# Substitutions in a minibinder against an iron-sulfur cluster assembly protein

The target is an iron-sulfur cluster assembly protein from Haptolina ericina, possibly a single domain of it, and the binder is an 89-residue helical minibinder.

Target sequence: MMMTRTLATRSVGFSRTALACARRGYHERIVDHYEAPRNVGSMDKKDPTVGTGLVGAPACGDVMKLQMKFGPDGRVEEAVFKTFGCGSAIASSSYTTEWVKGKTMEECATIENKDIAAHLKLPPVKLHCSMLAEDAVKAAIKDYKHKQTQLAEASGSSS

Starting binder: DPDLGISDEEFVKIFIAYFNNDEDGSFFKFLKNNPELAELMNSKFVSYFEEGADEREIALMFMRDLKKENPKLFAKFYEKIIEYYKERQ

Co-folded model of the target and the binder:
Amino acid sequence: MMMTRTLATRSVGFSRTALACARRGYHERIVDHYEAPRNVGSMDKKDPTVGTGLVGAPACGDVMKLQMKFGPDGRVEEAVFKTFGCGSAIASSSYTTEWVKGKTMEECATIENKDIAAHLKLPPVKLHCSMLAEDAVKAAIKDYKHKQTQLAEASGSSS
Amino acid sequence: DPDLGISDEEFVKIFIAYFNNDEDGSFFKFLKNNPELAELMNSKFVSYFEEGADEREIALMFMRDLKKENPKLFAKFYEKIIEYYKERQ
Repeated sequence: MMMTRTLATRSVGFSRTALACARRGYHERIVDHYEAPRNVGSMDKKDPTVGTGLVGAPACGDVMKLQMKFGPDGRVEEAVFKTFGCGSAIASSSYTTEWVKGKTMEECATIENKDIAAHLKLPPVKLHCSMLAEDAVKAAIKDYKHKQTQLAEASGSSS
Repeated sequence: DPDLGISDEEFVKIFIAYFNNDEDGSFFKFLKNNPELAELMNSKFVSYFEEGADEREIALMFMRDLKKENPKLFAKFYEKIIEYYKERQ
């Protein structure tokens, strides 16, 4: 596959560029999610049905924002992300937003970095990227739960 | 420490390329060996990101803030980025 090496040399700007070296040595699942990321975007963090997880990785400087909108049935209707990081961090975010769709909060809470890393075939030096994605989901769930508690208290259960 | 007269824009592009494409983990290892820099980078990146800065703006703001606020850490950061650049010439 001679074409895989030439893709690594043509990074330009911030849009969909792979940055020339990002693809080198990565599994095709990482490349797919990196070059065609799913669910890039933002939701209103004040929306009480949206859980927002904003996490950073001190060891590498990656920053991930993951947001999940829960429907009336308690399942994730929509998930979006924005990530500042390496290709592995972007791929982890992208895959994770697809994985959480349709799941309950309890199912989302079972997410583990090892499952993300195994699916994407993350190289050993990039395993921290799947940990960041796990942390982002759990932070989003925590944020959603907090908002639901605040709404219950604010609606004046006058006990 | 050879300063090649690289503009802020050129430096930022080199840093972003290194940060995004750290295949061998050498930047990750550098940060691991420099925990004060790593912690400052994380806190600044999270702050800039939350303010809505894009990738270029985050890198530029960090470079400028680090240079102004902690020249010794900046020199270390700069040297590492230039080392990466030279290795790819």

The target's site centers on strands carrying Leu54, Asp62, Val63 and Phe84. Beside them lie a short helical stretch from Pro58 to Cys60, a turn from Gly85 to Gly87, and loops bearing Lys45 and Lys126. The binder initially lays helix 3 across the strands, with helices 1, 2 and 4 and a loop reaching the surrounding surface.

All structures and outcomes here come from computer prediction, with nothing measured at the bench. Each design is compared with the baseline, meaning the best design up to that point, and substitutions are always in the binder.

## Phe19→Gln

Taken on its own, Phe19→Gln appears binding-neutral in the prediction. The phenylalanine, in helix 1, lies against the target's Gly61, Phe84 and Gly85, whereas glutamine keeps only Phe84. Since a polar side chain does about as well, the aromatic ring probably contributes little here. The baseline is unchanged.

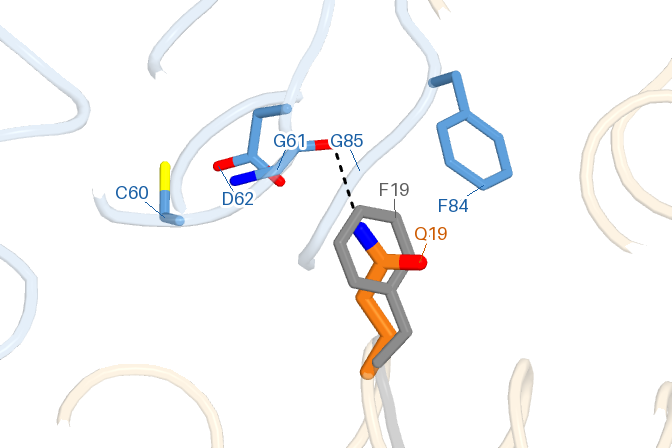
Phe19→Gln near the target's Gly61, Asp62, Phe84 and Gly85, with the old side chain gray, the new one orange and target residues blue. The close-ups each come from a single predicted structure, whose polar contacts are dashed; the text counts only contacts that most of the models share.

## Asn20→Phe + Phe49→Tyr

For this variant, we'd expect weaker binding than the baseline's. Asn20 in helix 1 makes a backbone-to-backbone hydrogen bond with the target's Gly87, while Phe49 in helix 3 covers a strand patch including Leu54, Val63 and Phe84. The variant has no reliable predicted placement, so its contacts can't be read. Tyrosine's hydroxyl may be awkward to bury, but either substitution could be responsible, and both are dropped.

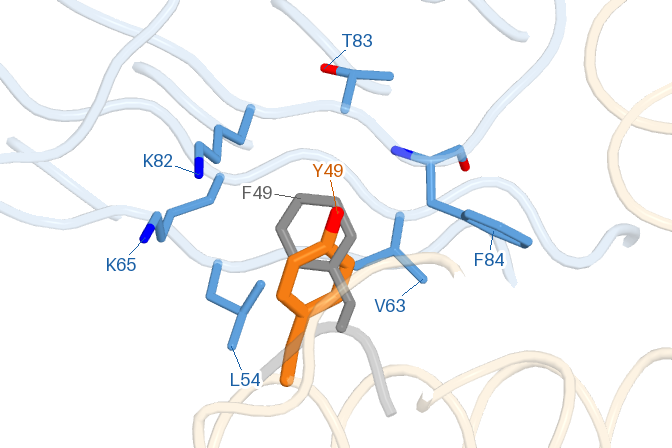
Phe49→Tyr with the target's Leu54, Val63, Lys65, Lys82, Thr83 and Phe84.

## Leu31→Ile + Phe45→Tyr

The computed ranking places this pair below the baseline. Leu31 in helix 2 rests against the target's Cys60, and Phe45 in helix 3 against Gly61, Val63 and Phe84. Afterward, the binder's position is uncertain. Isoleucine branches close to the helix backbone, and tyrosine brings a polar group to a greasy surface, so either might fit poorly. Neither is kept.

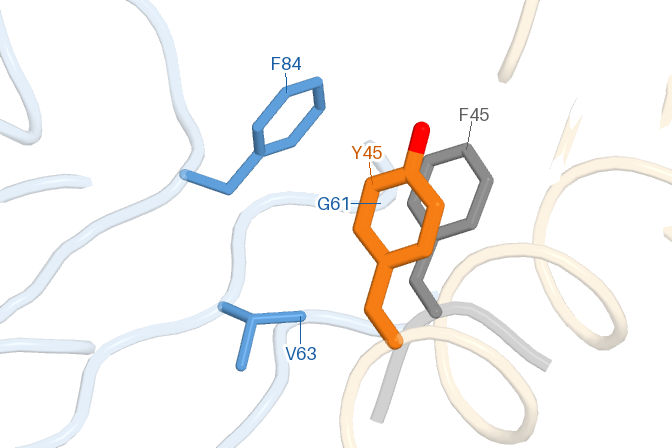
Phe45→Tyr beside the target's Gly61, Val63 and Phe84.

## Ala38→Asn

By itself, Ala38→Asn is predicted to disfavor binding. This helix 3 alanine only grazes the target's Pro58, and with asparagine there is no trustworthy model of the complex. The spot may have little room for a larger side chain, and asparagine is also a poorer helix former. Alanine stays.

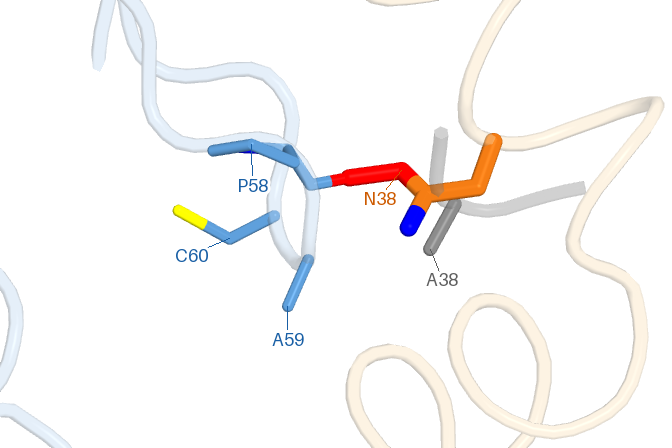
Ala38→Asn next to the target's Pro58, Ala59 and Cys60.

## Gly25→Leu

With Gly25→Leu, we'd expect binding on par with the baseline's. The binder's loop glycine is just within reach of the target's Val125. Leucine makes a proper hydrophobic contact with it, and the binder shifts on the target. That shift, or the loss of glycine's flexibility, may offset the new contact. It isn't carried forward.

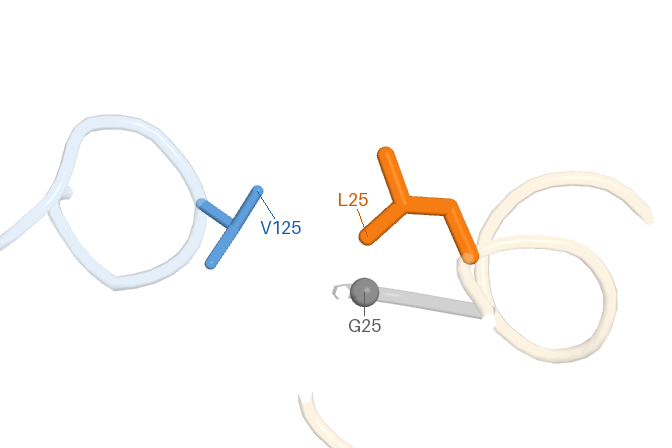
Gly25→Leu and the target's Val125.

## Asp22→Tyr + Val46→Ala

The prediction puts this pair far below the baseline. The binder's loop residue Asp22 hydrogen-bonds through its backbone to the target's Lys126, and Val46 in helix 3 sits against Leu54 and Val63. The variant can't be placed with confidence. Plausibly, tyrosine removes a useful negative charge near the lysine, or alanine leaves the hydrophobic patch underfilled. Both are discarded.

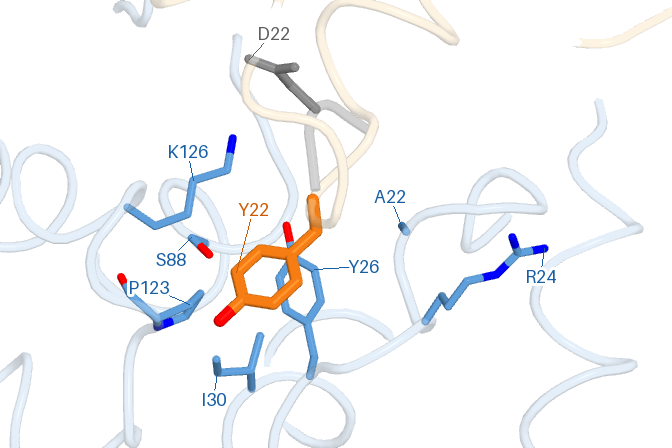
Asp22→Tyr, with the variant laid onto the earlier design's pose, near the target's Arg24, Tyr26, Pro123 and Lys126.

## Phe28→Gln

Taken alone, Phe28→Gln appears to favor binding in the model. The helix 2 phenylalanine presses against the target's Ala59, Cys60 and His128, while glutamine only brushes those residues and Val125. The contacts don't explain the gain, though a flexible polar side chain may suit this partly polar edge better than a bulky ring. This design becomes the baseline.

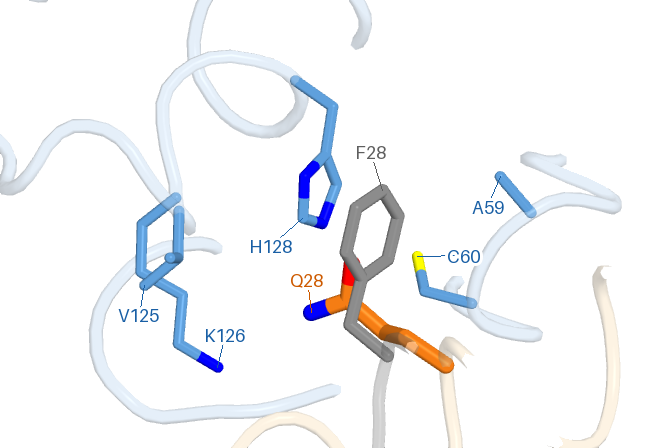
Phe28→Gln among the target's Ala59, Cys60, Val125 and His128.

## Phe19→Lys + Phe49→Leu

For this variant, we'd expect stronger binding than the baseline's. Lys19 keeps the old ring's contact with the target's Phe84, adds a salt bridge to Asp62, and hydrogen-bonds to the backbone of Cys60 and Gly61. That chemistry suits lysine, which has a greasy stem and a charged tip.

Leu49 retains the target's Leu54, Val63 and Lys65 and picks up Met64, while drawing back from Thr83 and Phe84. The binder shifts, bringing its Ile16 onto the target's Phe84 and taking its Val46 off Val63. The salt bridge is an attractive explanation, but neither substitution is tested alone. Both enter the baseline.

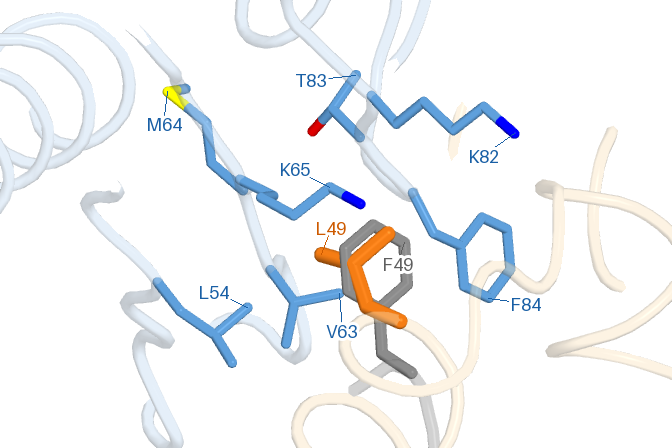
Phe49→Leu over the target's Leu54, Val63, Met64, Lys65, Lys82 and Phe84.

## Glu50→Leu

The computed ranking leaves Glu50→Leu far below the baseline. This helix 3 glutamate forms a salt bridge with the target's Lys45 and leans on Leu54. Leucine still touches both but cannot pair with the charge. With only one residue changed, this is good evidence that the salt bridge matters in the model. Glutamate stays.

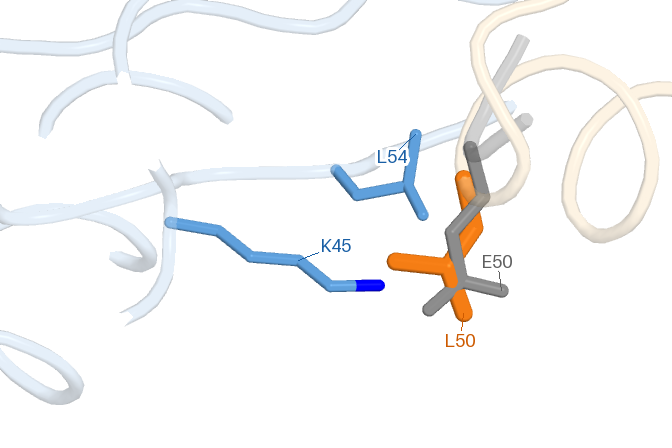
Glu50→Leu beside the target's Lys45 and Leu54.

## Val46→Gln

On its own, Val46→Gln is predicted to be binding-neutral. Valine now contacts just the target's Leu54, and the longer glutamine also reaches Val55 and Val63. Meanwhile, the binder's Asn42 loses its hydrogen bond to the target's Ala57 backbone. That loss, or the cost of an amide on a hydrophobic surface, may cancel the extra reach. The baseline keeps valine.

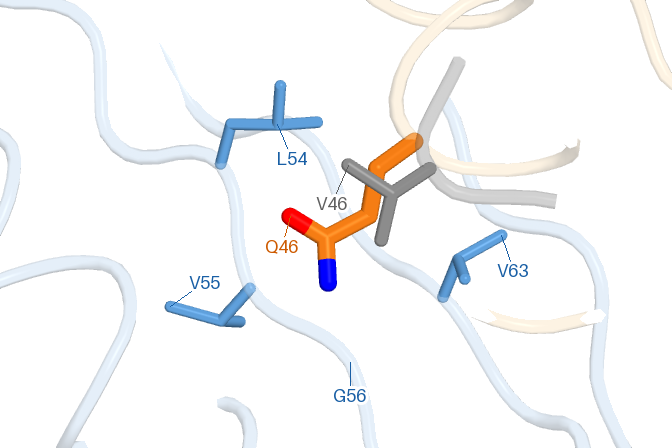
Val46→Gln with the target's Leu54, Val55, Gly56 and Val63.

## Lys19→Trp + Asn42→Lys

Here we'd expect far weaker binding than the baseline's, and the model finds no dependable binding arrangement. Tryptophan cannot reproduce Lys19's salt bridge to the target's Asp62. Asn42, in helix 3, fits against the target's Gly56 and Pro58 and bonds to the Ala57 backbone, a close setting that may not suit a long, charged lysine. The two effects can't be separated, and neither substitution is retained.

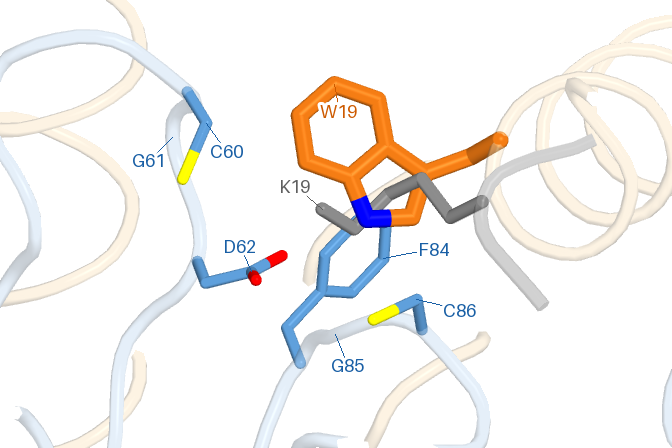
Lys19→Trp near the target's Cys60, Gly61, Asp62 and Phe84.

## Glu39→Lys

The prediction places Glu39→Lys level with the baseline. The helix 3 glutamate lies against the target's Pro58, while lysine has no consistent target contact. Reversing the charge and losing the contact make little difference, suggesting a peripheral position. The baseline stands.

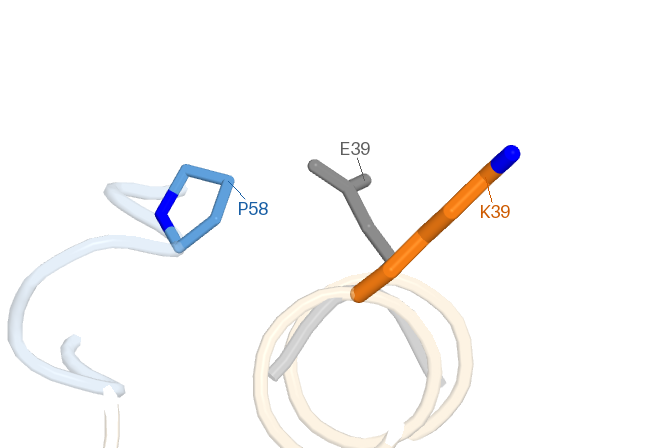
Glu39→Lys and the target's Pro58.

## Asn20→Arg

Taken on its own, Asn20→Arg is predicted to favor binding. In the current baseline, Asn20 only skims the target's Tyr26, Tyr34 and Gly85 to Gly87. Arginine lies along Tyr34 and hydrogen-bonds to it, and the backbone bond to Gly87 seen in the starting design returns. Arginine is also a better helix former than asparagine, which may help seat that backbone. Arg20 joins the baseline.

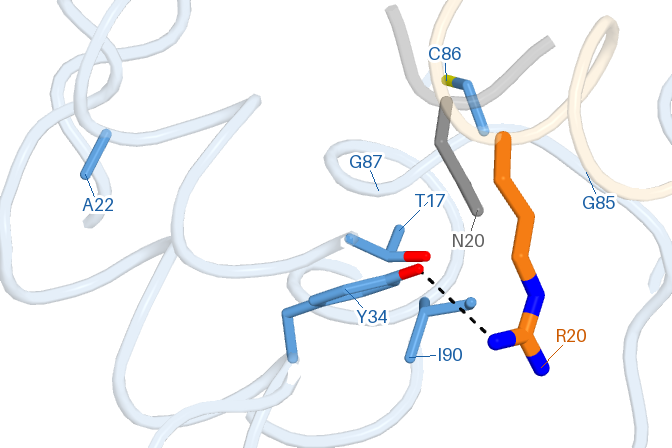
Asn20→Arg near the target's Tyr34, Cys86, Gly87 and Ile90.

## Ala38→Leu + Gly52→Leu

For this pair, we'd expect binding far weaker than the baseline's. Where alanine grazes the target's Pro58, Leu38 contacts Pro58, Ala59 and Cys60. At loop position 52, leucine stays as marginal to the target's Lys82 as glycine is. The binder's Lys19 gains contact with Gly85 and its Leu49 with Thr83, but its Asn42 comes off Pro58.

Crowding at position 38 would agree with the asparagine result, although the loop may also need glycine's backbone freedom. Both substitutions are dropped.

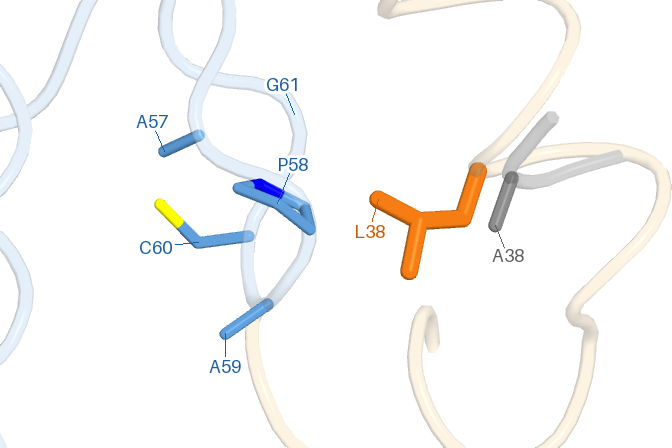
Ala38→Leu against the target's Pro58, Ala59 and Cys60.

## Arg20→Leu

The computed ranking has Arg20→Leu about even with the baseline. Leucine gives up the hydrogen bond and packing with the target's Tyr34 but preserves the backbone bond to Gly87. So Tyr34 probably isn't the main source of arginine's advantage over asparagine. A helix-friendly residue that holds the backbone in place would account for both results. Arginine remains.

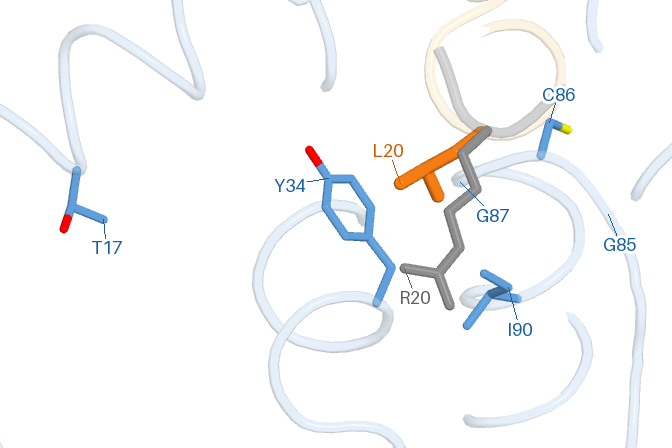
Arg20→Leu near the target's Tyr34, Gly87 and Ile90.

## Ile16→Thr + Leu49→Pro

Together, these substitutions are predicted to strongly disfavor binding. In helix 1, Thr16 keeps isoleucine's contact with the target's Phe84. Leu49 spans the target's Leu54, Val63, Met64, Lys65 and Lys82, but proline reaches only Leu54. The binder also loses Arg20's hydrogen bond to Tyr34 and Asn42's contact with Gly56. Proline is the likelier cause, since it uncovers the patch and tends to disrupt helices, though threonine isn't cleared. Neither is kept.

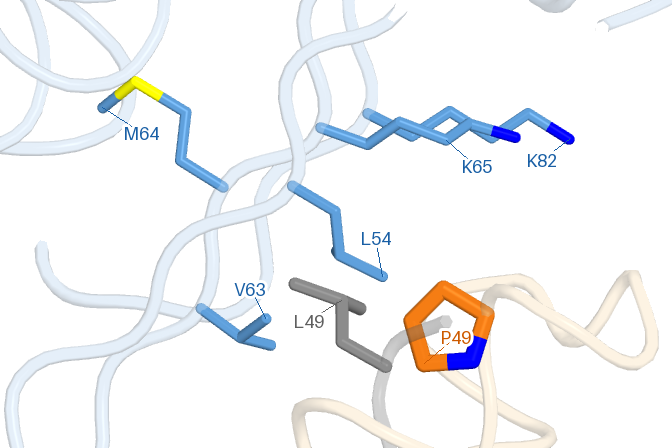
Leu49→Pro over the target's Leu54, Val63, Met64, Lys65 and Lys82.

## Phe45→Met + Val46→Leu

For this variant, we'd expect stronger binding than the baseline's. Met45 keeps the ring's contacts with the target's Val63 and Phe84 while releasing Gly61. Leu46 extends from Leu54 to Val55 and Val63, matching glutamine's earlier reach with a nonpolar side chain.

Elsewhere, the binder's Lys19 meets Gly85, its Arg20 meets Ile90, and its Gly52 backbone hydrogen-bonds to Lys82. Its Ile16 leaves Phe84, and Arg20's hydrogen bond to Tyr34 goes. The two aliphatic side chains may fit the strands better, though the credit can't be divided. Both are carried forward.

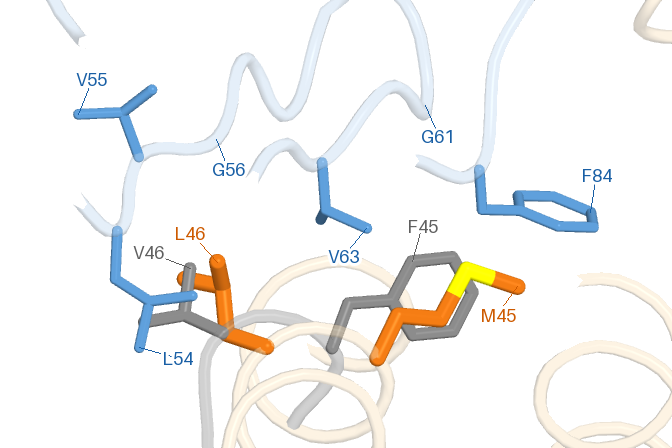
Phe45→Met + Val46→Leu against the target's Leu54, Val55, Val63 and Phe84.

## The best design

The best design overall carries Phe19→Lys + Asn20→Arg + Phe28→Gln + Phe45→Met + Val46→Leu + Phe49→Leu. It is predicted to bind far better than the starting design, with a confidently modelled interface.

Final binder: DPDLGISDEEFVKIFIAYKRNDEDGSFQKFLKNNPELAELMNSKMLSYLEEGADEREIALMFMRDLKKENPKLFAKFYEKIIEYYKERQ

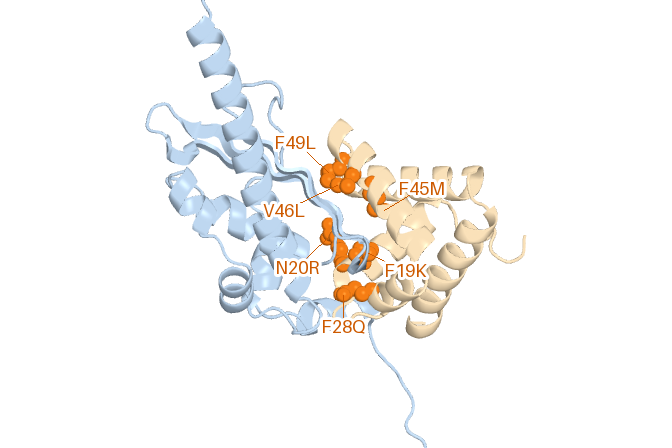
The whole final complex, with the target pale blue, the binder pale orange and side chains that differ from the start as orange spheres.

## What this target wants from a binder

The predictions favor a hydrophobic helix 3 face over the target's Leu54, Val55, Val63 and Phe84, supplied by methionine at binder position 45 and leucine at 46 and 49. Each arrives as part of a pair, so individual contributions are uncertain. The binder's Phe15, Glu55, Ile58 and Ala59 complete the cover of Phe84.

Around that core, the models favor complementary charges. The binder's Glu50 with the target's Lys45 is the best supported, while Lys19 pairs with Asp62 and Asp22 with Lys126. Position 20 does well with arginine or leucine, both preserving the backbone bond to the target's Gly87. Near the target's Pro58 to Cys60, the preferred binder residues are a small Ala38, the original Asn42 and glutamine at 28.

The predictions argue against replacing Glu50 with a hydrophobic residue or enlarging Ala38. Proline at 49, alanine at 46, tyrosine at 45 or 49 and loss of Gly52 are also suspect, though each is seen only alongside another substitution. Added contact alone is a poor guide, since leucine at 25 and glutamine at 46 both touch more of the target without improving predicted binding.